User: The target is a four-helix bundle copper-binding protein from Pseudomonadota.

Target sequence: MVLTGYVTIRLCLRLKQTNLRNECETQSAKTIESIDRRKLLIGAGAIVSVASAGAAWGASVHQHQPSYNKQGIIDASIDCIKKGQACVDHCLELFKTGDTSVAECADAVHEMLAICTALSQFASYQSRHLKSLAKVCIDVCQDCENECRKHAEKHAACKACANACANCIEECQKIVG

Starting antibody Fv, with heavy (HC) and light (LC) chains each numbered sequentially: VH: QVQLVQSGAELKKPGSSVKVSCKASGYDFEFFKINWVKQAPGQGLEWIGRISANNGGTHYNQDFKDKATLTVDKSTNTAYMELSSLRSEDTAVYYCARTYHINLDDWGQGTLVTVSS VL: DIQMTQSPSTLSASVGDRVTITCKASENILRWNSWYQQKPGKAPKLLIYGAGKLQTGVPSRFSGSGSGTDFTLTISSLQPDDFATYYCGQSLVASRTFGQGTKVEVK

Reply: All structures here are predicted, and the binding outcomes are computed from them rather than measured.

User: What does HC R50→K + LC V93→I do?

Reply: Predicted binding is reduced. In the starting design, HC R50 forms a salt bridge with target E170, and LC V93 rests against target V176 and G177. The variant has no reliable pose, so neither substitution can be singled out. The starting design remains the reference.

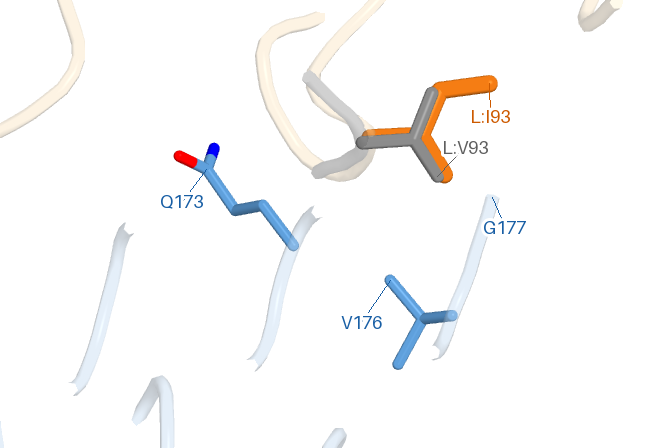
LC V93→I near target Q173, V176 and G177, with the old side chain gray, the new one orange and target residues blue. Only one of the repeated predictions is pictured each time, with dashes for its possible hydrogen bonds; the description keeps to bonds found in a majority of the models.

User: How about LC L92→F?

Reply: Computed binding goes down, and the substitution is dropped. The CDR-L3 leucine only grazes target K135, I138, Q173 and V176. The variant's placement is too uncertain to show why a larger ring fares worse here.

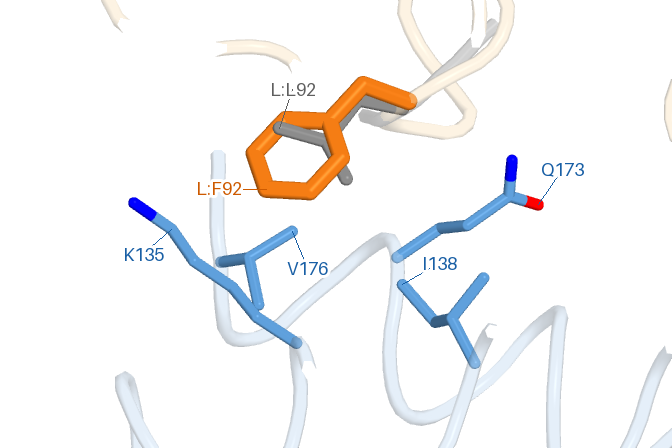
LC L92→F, laid onto the earlier design's pose, near target K135, I138, Q173 and V176.

User: And HC S52→D + HC H101→F?

Reply: This pair is predicted to bind more weakly, so the reference stands. HC S52 lies at the edge of target E170, while HC H101 hydrogen-bonds to target Q142 and N146. Aspartate might repel E170, and phenylalanine's side chain cannot hydrogen-bond, but no dependable pose supports either explanation.

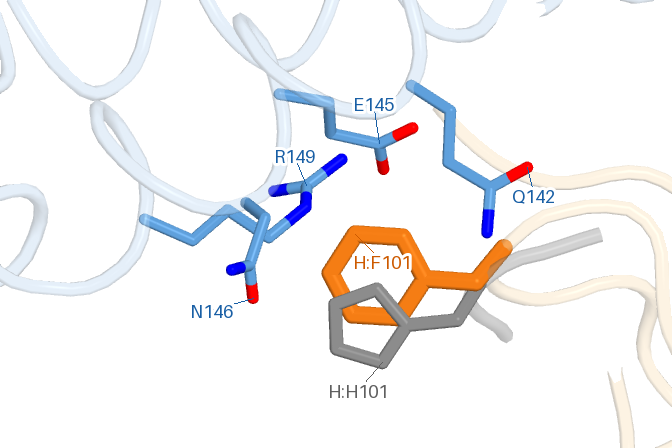
HC H101→F beside target Q142, E145, N146 and R149.

User: What happens with HC R50→Y + LC L92→D?

Reply: Predicted affinity is much lower, and neither is kept. Tyrosine removes the charge that pairs with target E170, and aspartate puts a charge near the hydrophobic target residues I138 and V176. Either could be costly, though the new contacts cannot be modelled reliably.

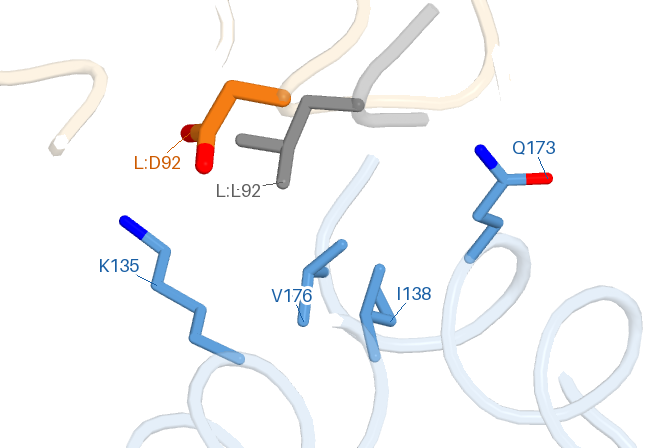
LC L92→D among target K135, I138, Q173 and V176.

User: What about LC R31→K?

Reply: Predicted binding is improved, making this the new reference. In CDR-L1, arginine forms salt bridges with target D139 and D143, whereas lysine keeps only the one to D139. Hydrogen bonds from HC H101 to target Q142 and LC W32 to target D139 also disappear. HC R50 is no longer close to the like charge of target K174, which may help, but the contacts do not clearly explain the gain.

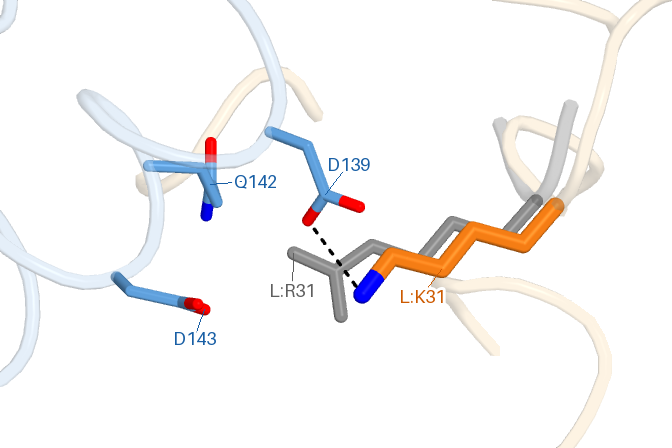
LC R31→K facing target D139, Q142 and D143.

User: How does HC I102→L fare?

Reply: The predicted effect is negative, so isoleucine stays. This CDR-H3 residue fits against target Q142, I169 and Q173. Leucine is equally large but branches farther from the backbone, so shape may matter, although its pose is unresolved.

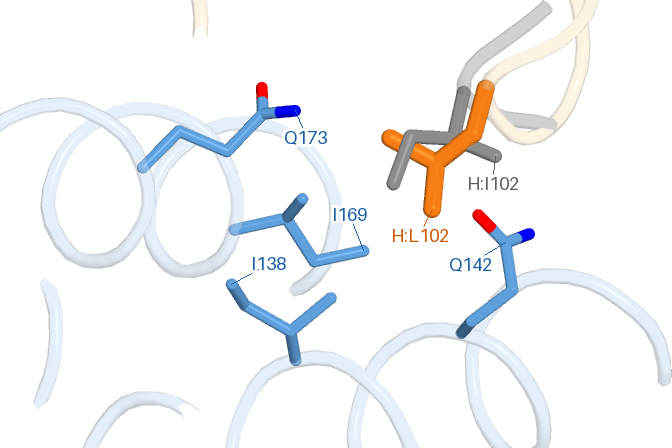
HC I102→L near target I138, Q142, I169 and Q173.

User: What does HC H101→R give?

Reply: Computed binding goes up, and the reference now includes it. Like histidine, arginine hydrogen-bonds to target N146, lies against it, and makes a backbone hydrogen bond to target Q142. It also reaches target E145. A longer polar side chain probably suits this stretch of helix, even though HC S52 loses a hydrogen bond to target E170.

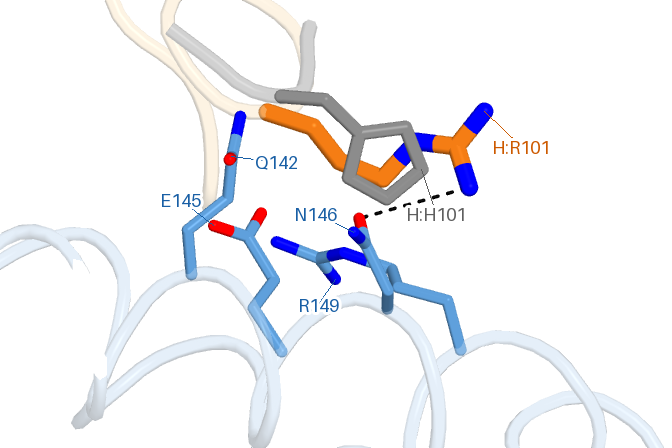
HC H101→R alongside target Q142, E145, N146 and R149.

User: And LC A94→I?

Reply: The variant is predicted to bind more tightly and becomes the reference. Alanine touches target Q173 and K174, and isoleucine extends that contact to E170, plausibly covering the carbon portions of these long polar side chains. That seems to outweigh what this model lacks: the backbone hydrogen bond to Q173, HC F31's contact with target K159, and HC R101's hydrogen bond to target N146.

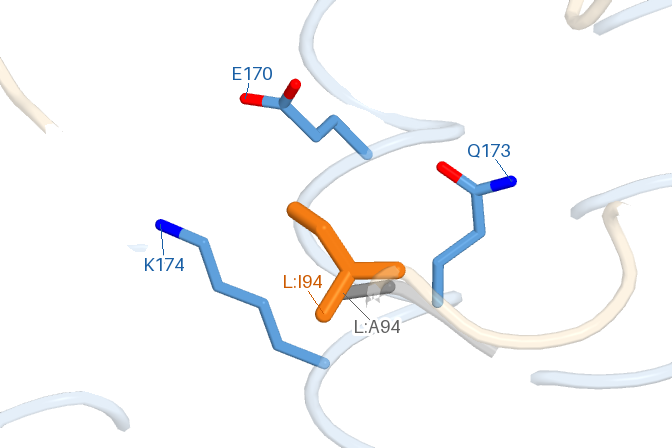
LC A94→I against target E170, Q173 and K174.

User: What comes of LC W32→Y?

Reply: Predicted binding is sharply reduced, so tryptophan is retained. Its broad ring covers target I138, D139 and Q142. Tyrosine hydrogen-bonds to D139 but packs only against I138. HC I102 picks up contact with Q142, yet HC R101 loses its backbone bond there and its contact with target E145. The larger ring apparently supports both this patch and the neighbouring CDR-H3.

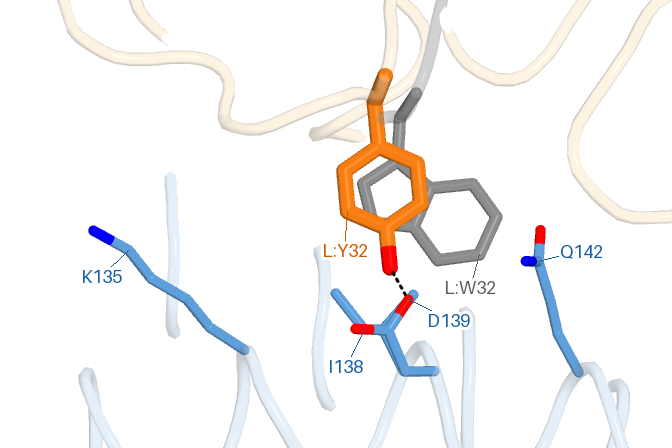
LC W32→Y near target K135, I138, D139 and Q142.

User: What does LC L92→F do on the current reference?

Reply: Predicted binding is essentially unchanged, and the reference stays as it is. Phenylalanine keeps leucine's contact with target V176 and adds K135, while LC V93 loses target G177, perhaps an even trade. The contrast with the earlier round suggests that this substitution's effect depends on the surrounding sequence.

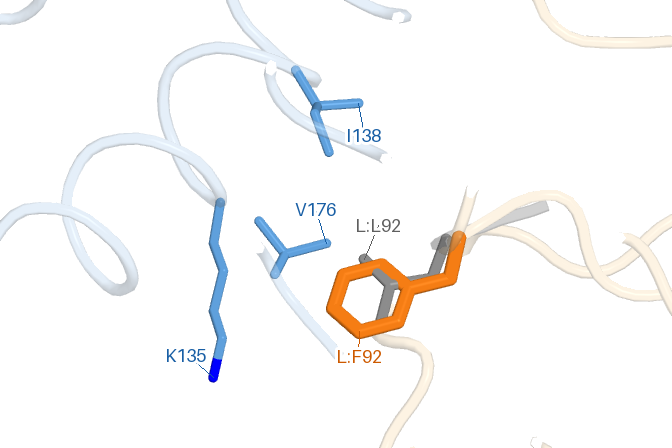
LC L92→F beside target K135, I138 and V176.

User: And HC I102→L in this background?

Reply: Computed binding goes down steeply, and it is not adopted. Isoleucine contacts target I169 and Q173, but leucine leaves both for Q142. HC F31 gains contact with target R149, while HC K33 loses its hydrogen bond to target N167 and HC R50 its packing against target E170. The different branching seems to unsettle the heavy chain's wider fit.

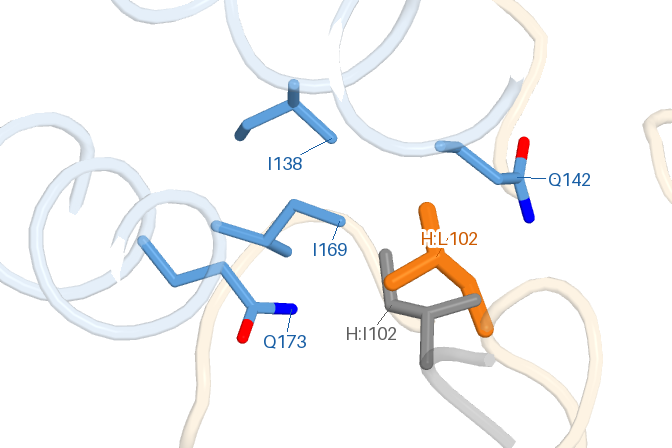
HC I102→L among target I138, Q142, I169 and Q173.

User: What about HC I102→L + LC L30→R?

Reply: The predicted effect is strongly negative, leaving the reference in place. LC L30 rests against target K135, where arginine could be repelled, but no trustworthy pose emerges. HC I102→L alone already causes a large predicted loss, so arginine's own effect is unknown.

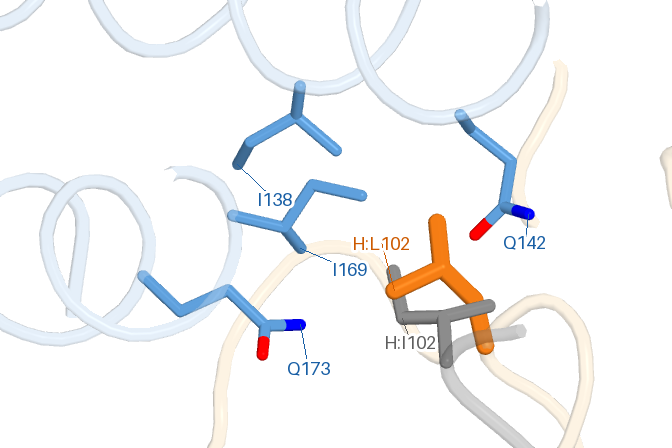
HC I102→L with target I138, Q142, I169 and Q173.

User: How does LC S91→R turn out?

Reply: Predicted affinity is far lower, so serine stays. It makes a backbone hydrogen bond to target Q173. Such a close approach may leave no room for arginine, though the variant's pose is too uncertain to confirm crowding.

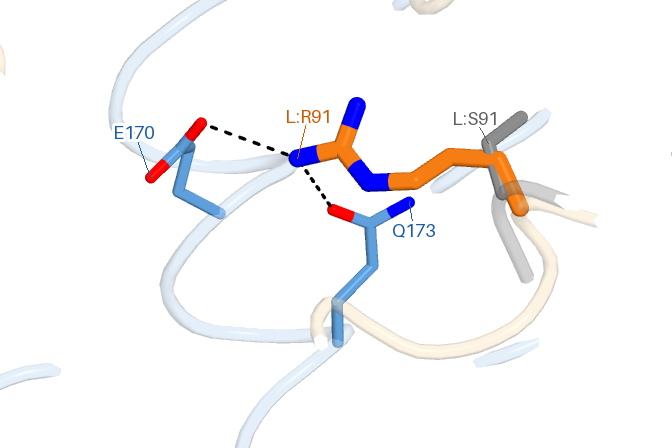
LC S91→R near target E170 and Q173.

User: And LC V93→T?

Reply: Computed binding is about the same, and the reference keeps valine. Both residues touch target V176 and G177. Threonine has nearly valine's shape, and this spot at the end of the target chain seems to tolerate its hydroxyl.

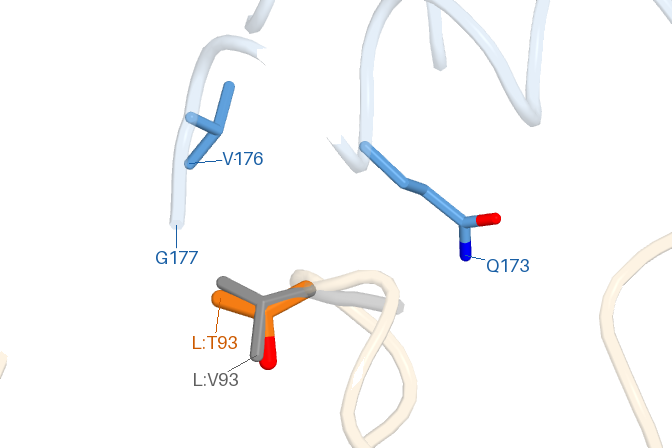
LC V93→T next to target Q173, V176 and G177.

User: What does HC F31→D + LC L92→F do?

Reply: Predicted affinity is higher, and both are carried forward. In CDR-H1, phenylalanine contacts only target N163. Aspartate lies against N163 and K159, hydrogen-bonding to the first and forming a salt bridge with the second. LC F92 again adds target K135 as LC V93 loses target G177, and HC R101 regains its hydrogen bond to target N146. Since LC L92→F alone makes little difference on this reference, the aspartate probably drives the gain.

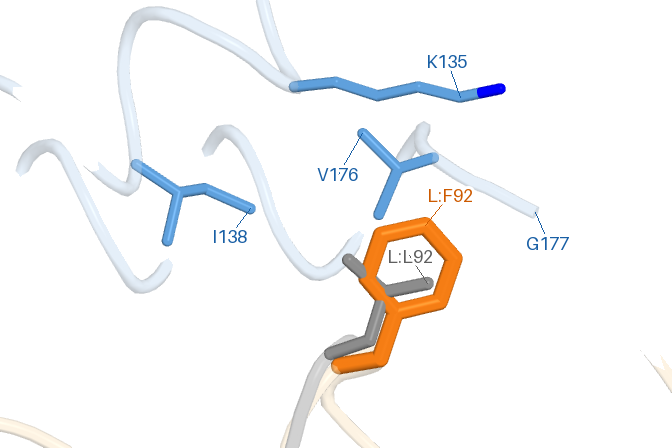
LC L92→F near target K135, I138, V176 and G177.

User: Which design is best overall?

Reply: The one combining HC F31→D + HC H101→R + LC R31→K + LC L92→F + LC A94→I. It is predicted to bind much more tightly than the starting design, with a confidently modelled interface.

Its sequence: VH: QVQLVQSGAELKKPGSSVKVSCKASGYDFEDFKINWVKQAPGQGLEWIGRISANNGGTHYNQDFKDKATLTVDKSTNTAYMELSSLRSEDTAVYYCARTYRINLDDWGQGTLVTVSS VL: DIQMTQSPSTLSASVGDRVTITCKASENILKWNSWYQQKPGKAPKLLIYGAGKLQTGVPSRFSGSGSGTDFTLTISSLQPDDFATYYCGQSFVISRTFGQGTKVEVK

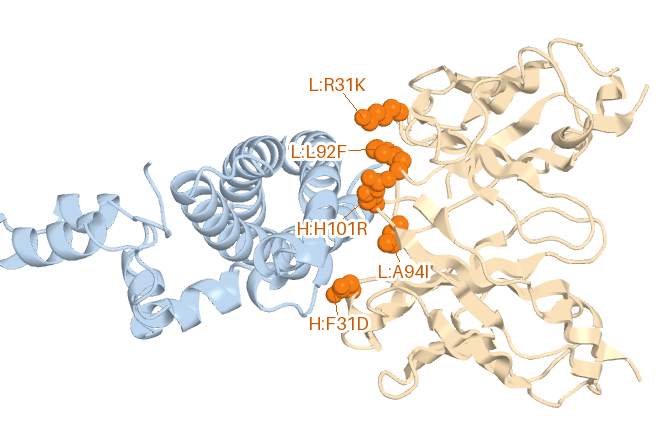
The final complex, with the target pale blue, the binder pale orange and side chains that differ from the start as orange spheres.

User: What does this target want from a binder?

Reply: The predictions favor closely fitted nonpolar side chains amid matched polar ones. The most sensitive packing positions tested are HC I102, against target I169 and Q173, and LC W32, across target I138, D139 and Q142. Small LC S91 and bulkier LC I94 both make backbone hydrogen bonds to target Q173 in the final model, with the isoleucine also covering E170 and K174.

Around these, the predictions favor acidic HC D31 beside HC D28 at target K159, long polar HC R101 along target Q142, E145 and N146, and LC K31 opposite target D139. HC R50 pairs with target E170 and is worth keeping, although it is only ever replaced alongside another substitution. Near target V176 there is some latitude: leucine or, in the later background, phenylalanine at LC 92, and valine or threonine at LC 93.

The predictions most clearly disfavor leucine at HC 102, tyrosine at LC 32 and arginine at LC 91, so even a conservative substitution needs to preserve the local shape.